# Nanobody mutations at a helix-and-loop surface of cardiac myosin light chain-1

The nanobody covered a helical surface and adjoining loops on cardiac myosin light chain-1 from *Callorhinchus milii*. The target sequence may represent a single domain of that protein.

Target sequence: MCDVLCVCVCEFKEAFALFDRTPSNEMKITVGQCGDVIRALGQNPTNAEVMKLLDKPTPEEMNMKMLDFETFLPMLQHISRSKDQG

Starting nanobody: QVQLVESGGGSVQPGGSLRLSCVVSGYSFTIKKSGWFRQVPGKGLEWVSGIYWRNGTPYYADSVKGRFTISQDNAKNTVYLQMNSLKPEDTAMYYCAANIIDDETDPAGLYWGKGTQVTVSS

Predicted complex (target, then binder):
């Protein structure tokens, strides 16, 4: 990791923090928020693309299952790469 | 229910300034972090700035550093974005967002305002 590359990741992390579901600042979002965070960071995936990315979570998982930033970041990068291929 | 209302948008010439306000209202809530996003029609959202309410530490996207200042007034539950040296590229709908613990709903969640338009043109 280099100092210059950390700037973009830091901005993503600060935006992600606005979605943090935990009162104790654990930096975790629900699975259901994942699409919203991706869109807040400049991507425009369809709902179907988001559901496929998340392996079609159940409604209960959407509200209860949590993602941390380290898990979320590769998902964002995957969506960004898919746009470039299209 | 917690609500966010932006104001202060408008039209200015390049080099001008505007100050956006976002008032958070509700019965019983605690703001953890707030910030601003913007969107140009036909493009995705862009994070602009954020501020942690506990210590007032501000953060900025590289595109606005040195020109924009985020601040808060804890007594008024208001977050501000002072925008100086405005450029045509800053033209967008600006949205206030906040991570809030609302005693009437879930422990922590994200709330959005409806947006305020900023237009920078000569």
């Amino acid at each position: 990791m280099c100092d210059v590359l950390c700037v973009c990741v830091c901005e993503f992390k600060e935006a992600f923090a606005l979605f943090d579901r935990t009162p104790s600042n654990e930096m975790k979002i629900t699975v259901g928020q994942c699409g919203d965070v991706i869109r807040a960071l400049g991507q425009n995936p369809t709902n179907a693309e988001v559901m496929k990315l998340l392996d079609k979570p159940t409604p209960e998982e959407m509200n209860m299952k949590m993602l941390d930033f380290e898990t979320f970041l590769p998902m964002l990068q995957h969506i960004s790469r898919s746009k470039d291929q299209g | 229910q917690v609500q966010l209302v932006e104001s202060g948008g408008g039209s200015v010439q390049p080099g001008g300034s505007l100050r956006l306000s976002c008032v958070v209202s509700g019965y019983s809530f605690t703001i953890k972090k707030s910030g601003w996003f913007r969107q140009v029609p036909g493009k995705g959202l862009e994070w602009v700035s954020g501020i942690y309410w506990r210590n007032g530490t501000p953060y900025y996207a590289d595109s606005v550093k040195g020109r924009f200042t985020i601040s808060q007034d804890n007594a008024k539950n208001t977050v501000y974005l002072q925008m100086n040296s405005l450029k045509p590229e800053d033209t967008a709908m600006y949205y206030c967002a906040a991570n809030i613990i609302d005693d009437e709903t879930d422990p922590a969640g994200l709330y959005w305002g409806k947006g305020t338009q900023v237009t920078v043109s000569s």

Residues are numbered sequentially along each chain, without an antibody numbering scheme. The target's helices presented acidic E11 and E14 beside nonpolar A15, A17, L18, F19 and A40, and a loop ran from D20 through R21, T22 and P23 to N25. The nanobody's framework and CDR2 lay mainly against the helices, while CDR1 and CDR3 reached both helix and loop.

All structures and outcomes below came from a computational model and, however plausible, have not been confirmed by experiment. Every mutation was in the binder, and each trial was built on and compared with the current lead, initially the starting nanobody.

## 1. Y52Q and N99A

Y52Q in CDR2 with N99A in CDR3 ranked far worse. Binder Y52 had rested against target E14 and hydrogen-bonded to it, while binder N99 had bonded to the backbone of target L18 and D20. The variant could not be placed reliably, and the effects of the two mutations could not be separated.

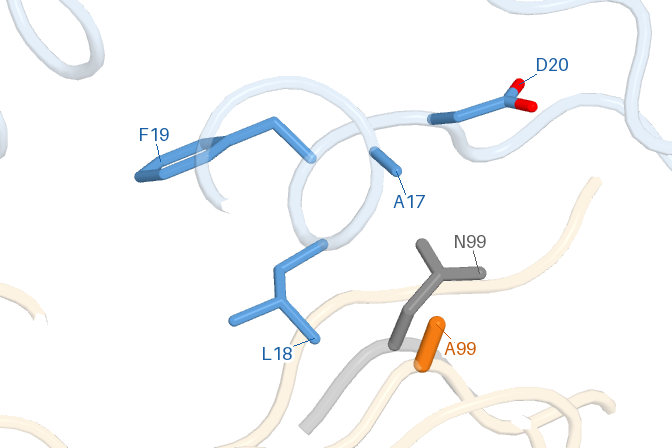
N99A beside target A17, L18, F19 and D20, with the old side chain gray, the new one orange and target residues blue. Dashes in these pictures mark polar contacts in a single prediction; a bond that most other predictions lack is treated as absent in the text.

## 2. P107Q and A108E

The CDR3 pair P107Q and A108E was predicted to bind far worse. Binder P107 had lain against target P23, and binder A108 against target R21, which it also hydrogen-bonded through its backbone. No dependable complex emerged. Losing proline's rigidity or crowding the alanine's site may have disturbed the loop.

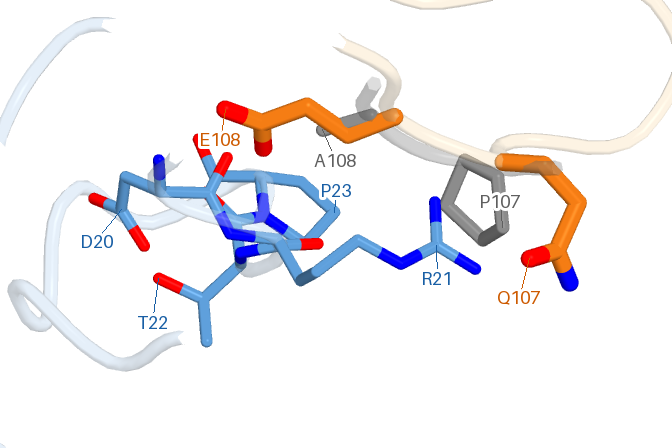
P107Q and A108E, overlaid on the earlier design's pose, near target D20 to P23.

## 3. N99L

N99L alone ranked far worse, and its position on the target was uncertain. Leucine is close to asparagine in size, but its side chain cannot hydrogen-bond to the backbone of target L18 and D20. This suggested that the amide mattered more than nonpolar contact with L18.

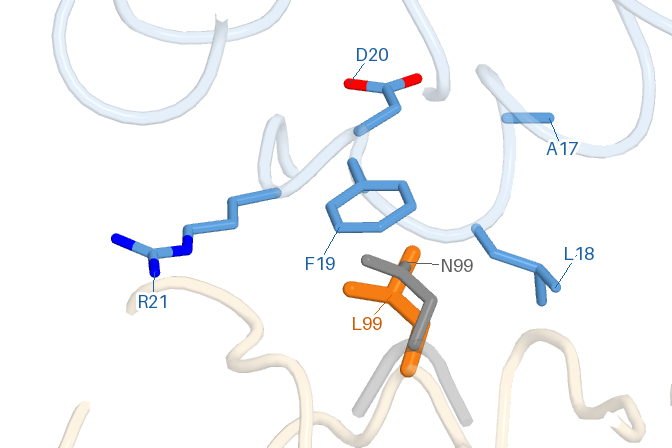
N99L beside target A17 to R21.

## 4. K32R and G109E

With K32R in CDR1 and G109E in CDR3, predicted affinity was higher, and the variant became the current lead. Binder K32 had hydrogen-bonded to target N25. Arginine kept that bond, formed a salt bridge with target D20 and bonded to the backbone of D20, T22 and P23. Binder residue 109 only grazed target R21 before and after. The contacts pointed toward arginine's broad, donor-rich tip, although this trial did not isolate it.

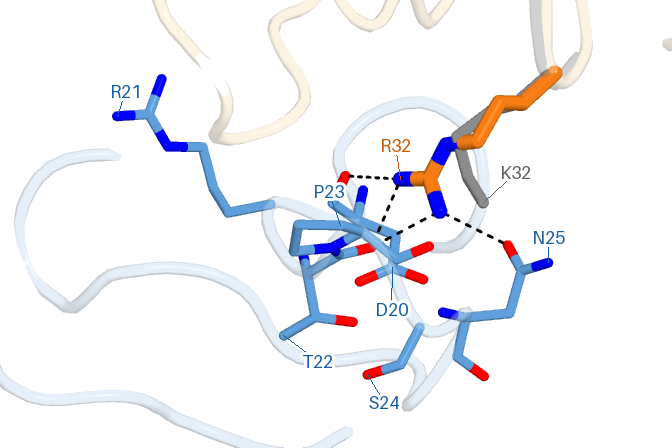
K32R against the target loop from D20 to N25.

## 5. S34M and N99D

Combining S34M in CDR1 with N99D ranked far worse and left the binding geometry unresolved. Binder S34 had made only marginal contact with target L18. Aspartate at 99 retained asparagine's shape but lacked its hydrogen-bond donor, a plausible problem opposite the target's backbone carbonyls. The bulkier methionine may also have contributed.

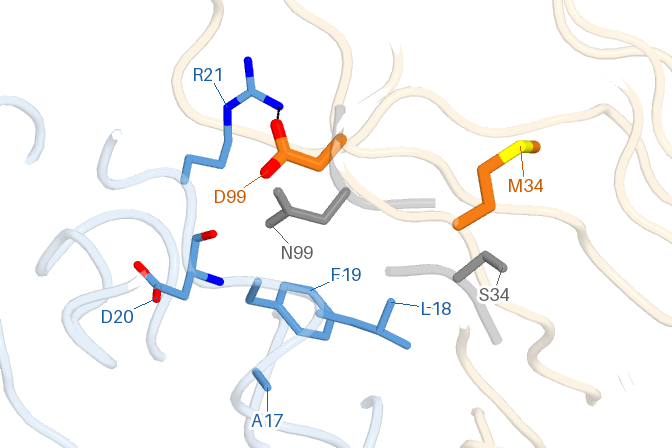
S34M and N99D near target A17 to R21.

## 6. S34G and A108L

Predicted affinity was lower with S34G and A108L. Binder residue 34 remained at the fringe of target L18. Binder L108 kept a backbone hydrogen bond to target R21 and extended its contact to T22 and P23, but binder I101 lost its contact with P23. The leucine may have displaced its neighbor, although an effect of the glycine could not be excluded.

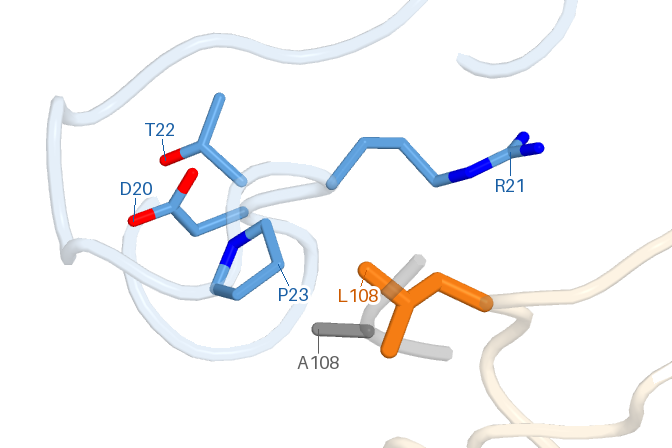
A108L beside target D20 to P23.

## 7. I101Q

I101Q in CDR3 ranked better and joined K32R and G109E in the current lead. Isoleucine had lain against target P23, whereas glutamine hydrogen-bonded to that residue's backbone. Binder R32 also settled against target N25, while binder A108 lost its packing against target R21. Satisfying an exposed backbone carbonyl was probably worth more here than nonpolar contact.

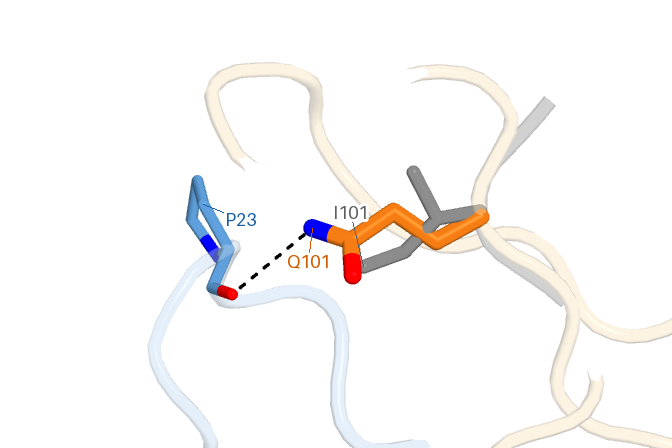
I101Q next to target P23.

## 8. Y59H

Y59H in CDR2 left the ranking essentially unchanged and was not kept. Histidine rested against target E14 as tyrosine had, so a smaller ring appeared sufficient.

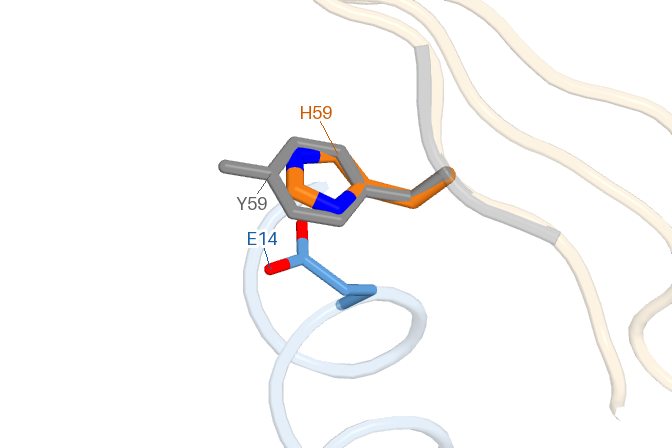
Y59H next to target E14.

## 9. Y59R

Predicted affinity was about the same with Y59R, and the current lead stood. Arginine preserved the contact with target E14 and added a salt bridge. Binder K33 already paired with that glutamate, which may explain why another positive charge brought no clear gain.

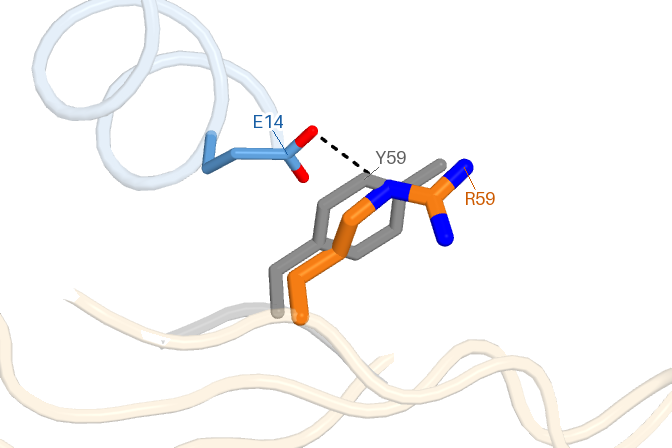
Y59R next to target E14.

## 10. Y59F

Y59F also ranked level with the current lead and was set aside. Phenylalanine still lay against target E14, suggesting that the tyrosine hydroxyl contributed little.

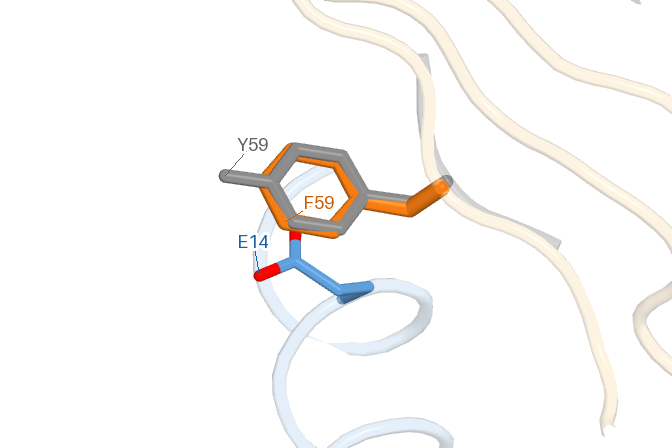
Y59F next to target E14.

## 11. T105I and D106N

Together, T105I and D106N in CDR3 were predicted to bind worse. Both binder positions merely brushed target P23, before and after mutation, so the contacts did not explain the decline.

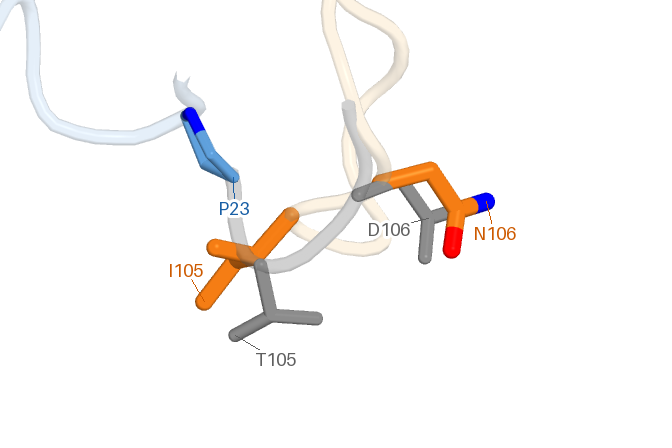
T105I and D106N near target P23.

## 12. R32K

The reversion R32K ranked worse. Lysine still hydrogen-bonded to target N25 and the backbone of T22 and P23, but lost the salt bridge and backbone bond to D20 and the packing against N25. Binder Q101 also lost its bond to target P23. This isolated the benefit of arginine and suggested that positive charge alone could not reproduce it.

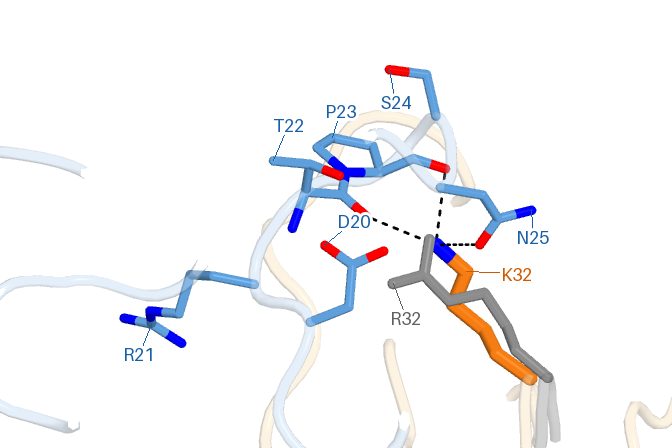
R32K against target D20 to N25.

## 13. D106W

D106W gave a lower predicted affinity. Despite its size, tryptophan made no more than the aspartate's glancing contact with target P23. Elsewhere, binder R32 no longer rested against target N25, and binder Q101 lost its bond to the P23 backbone. The cost therefore seemed indirect, perhaps arising from a shift in CDR3.

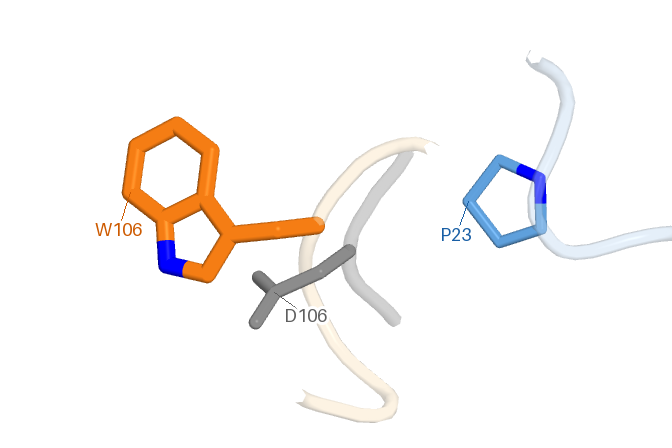
D106W near target P23.

## 14. Y52F

Y52F was predicted to bind worse. Removing the hydroxyl eliminated the hydrogen bond to target E14, and the remaining ring scarcely reached that residue. Unlike its counterpart at binder position 59, this hydroxyl appeared to be important.

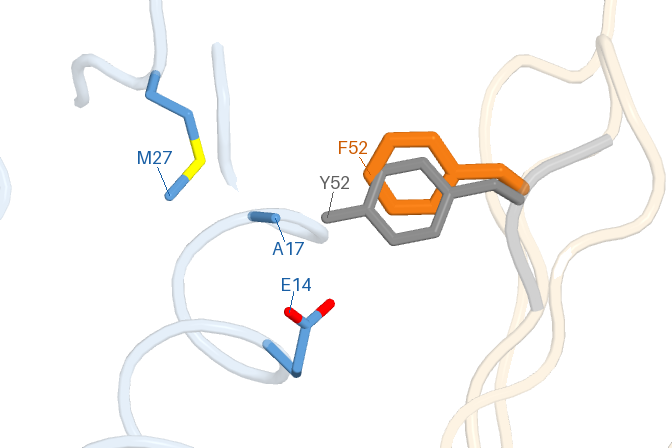
Y52F with target E14, A17 and M27.

## 15. R32K and P107Y

Pairing R32K with P107Y ranked far worse. Of the arginine's bonds, lysine kept only those to target N25 and the P23 backbone. Tyrosine lay against target R21, as proline did in the current lead. Binder Q101 gained contact with target P23, but binder K33 lost its interactions with target E14 and L18. The decline exceeded that of R32K alone, suggesting that replacing the proline added to the disruption.

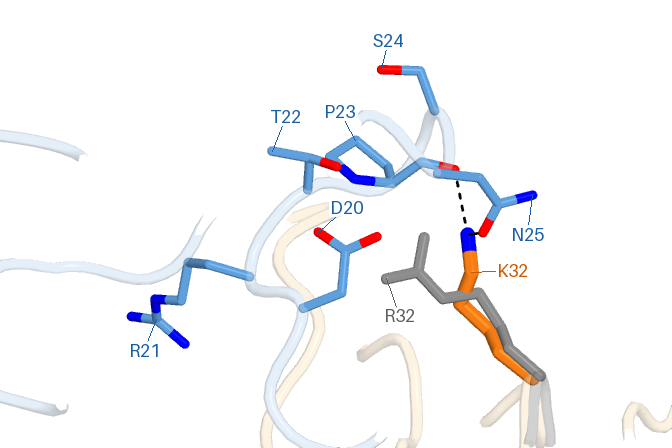
R32K beside the target loop spanning D20 to N25.

## 16. L110E

L110E in CDR3 made no appreciable difference to predicted affinity and was not adopted. Leucine had covered target L18 and F19. Glutamate retained the F19 contact, formed a salt bridge with target R21 and hydrogen-bonded to target Q33, but sat close to the like charge of target D36. Binder A108 and W112 gained contact with target R21 and F19, respectively, while binder E109 lost the salt bridge it made with R21 in the current lead. Gains and losses apparently cancelled.

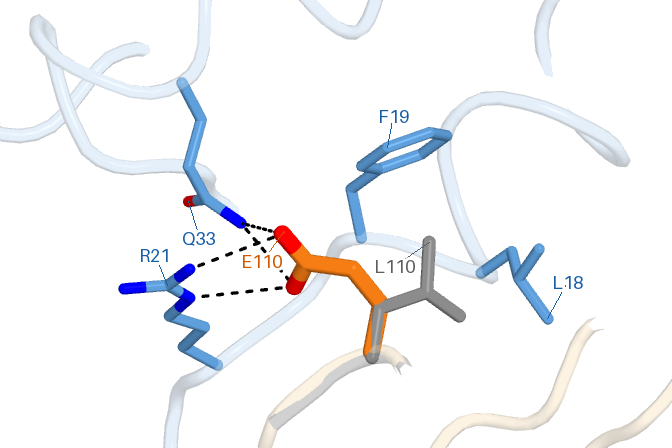
L110E among target L18, F19, R21 and Q33.

## 17. R32Q and T105I

Predicted affinity was far lower for R32Q with T105I. The shorter, neutral glutamine only skimmed target P23 and N25, giving up all of the arginine's bonds. Binder I105 made no consistent target contact, and binder Q101 lost its bond to target P23. Losing the arginine was the likelier main cause, although T105I was never tested alone.

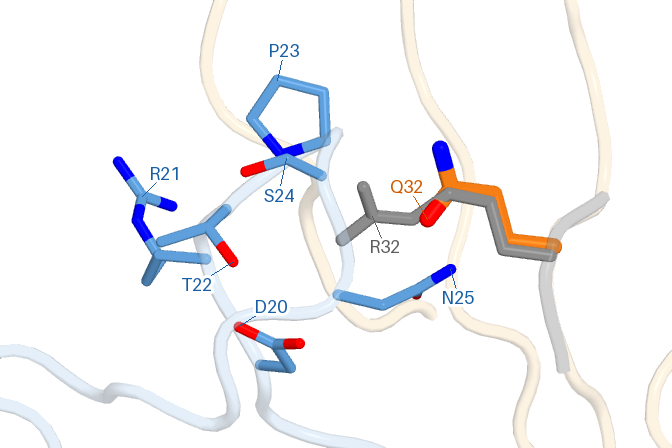
R32Q against target D20 to N25.

## 18. R32E and Y59D

The variant carrying R32E and Y59D ranked far worse, and the model found no convincing placement for it. Acidic side chains replaced binder residues that had contacted target D20 and E14, respectively. Charge repulsion was plausible at either site, as was the loss of the arginine's hydrogen bonds.

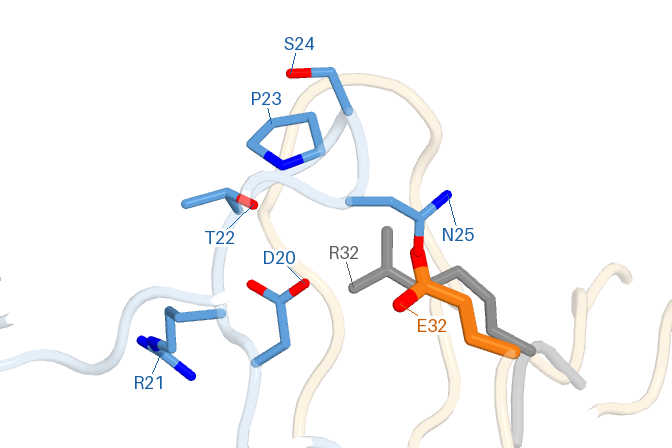
R32E, overlaid on the earlier design's pose, near target D20 to N25.

## 19. Y59H and N99D

Y59H with N99D was predicted to bind far worse. Histidine stayed against target E14 and gained a hydrogen bond to it, but aspartate lost the bonds to the backbone of target L18 and D20. Binder K33 switched from target E14 to N25 and the A17 backbone, and binder R32 lost its packing against N25. Because Y59H alone had been neutral, N99D was the probable cause.

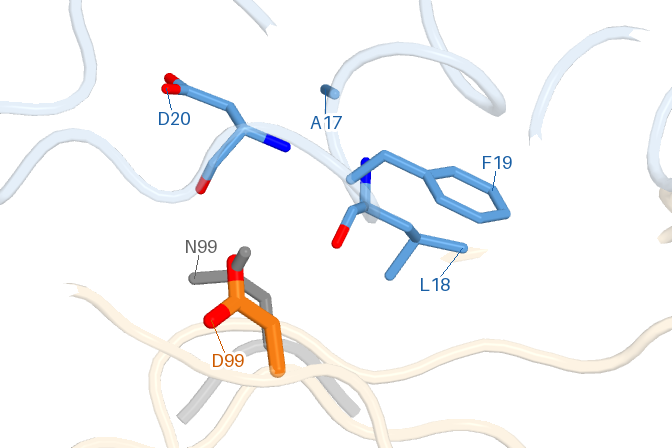
N99D beside target A17 to D20.

## The final design and what the target favors

The best design was the lead from trial 7, carrying K32R, I101Q and G109E. It ranked far better than the starting nanobody, and its interface was predicted with moderate confidence.

Final sequence: QVQLVESGGGSVQPGGSLRLSCVVSGYSFTIRKSGWFRQVPGKGLEWVSGIYWRNGTPYYADSVKGRFTISQDNAKNTVYLQMNSLKPEDTAMYYCAANIQDDETDPAELYWGKGTQVTVSS

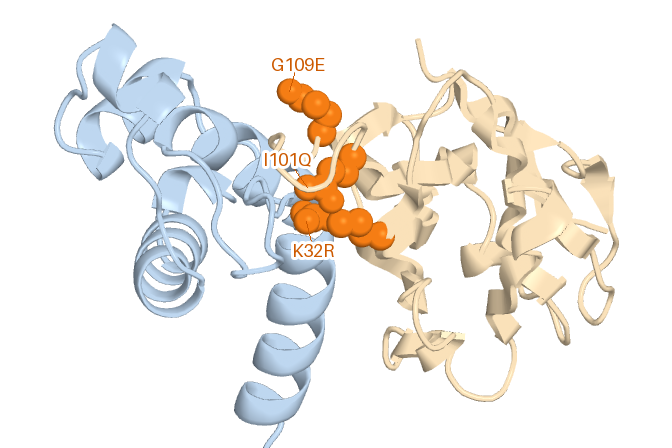
The final complex, with the target pale blue, the binder pale orange and side chains that differ from the start as orange spheres.

The predictions favored hydrogen-bond donors facing the target's backbone from L18 to P23. Binder position 32 was best served by arginine, which also engaged target D20 and N25. Position 99 favored asparagine, with every variant that replaced it ranking far worse, and position 101 favored glutamine over isoleucine. Binder E109 paired with target R21, but its separate value was not established.

On the helical side, target E14 favored a hydroxyl-bearing tyrosine at binder position 52, whereas position 59 accepted any of the tested rings or arginine. Binder K33 paired with target E14, and framework residues F37, L45 and W47 covered the patch around target A15, L18 and A40, though these four were never mutated. Binder position 110 tolerated leucine or glutamate.

The predictions argued against removing donors at binder positions 32, 52 and 99, and against placing acidic groups opposite target D20 or its neighboring backbone. They also discouraged altering binder residues 105 to 108, although most of that evidence came from paired mutations. An added salt bridge or a larger contact area did not by itself ensure higher predicted affinity.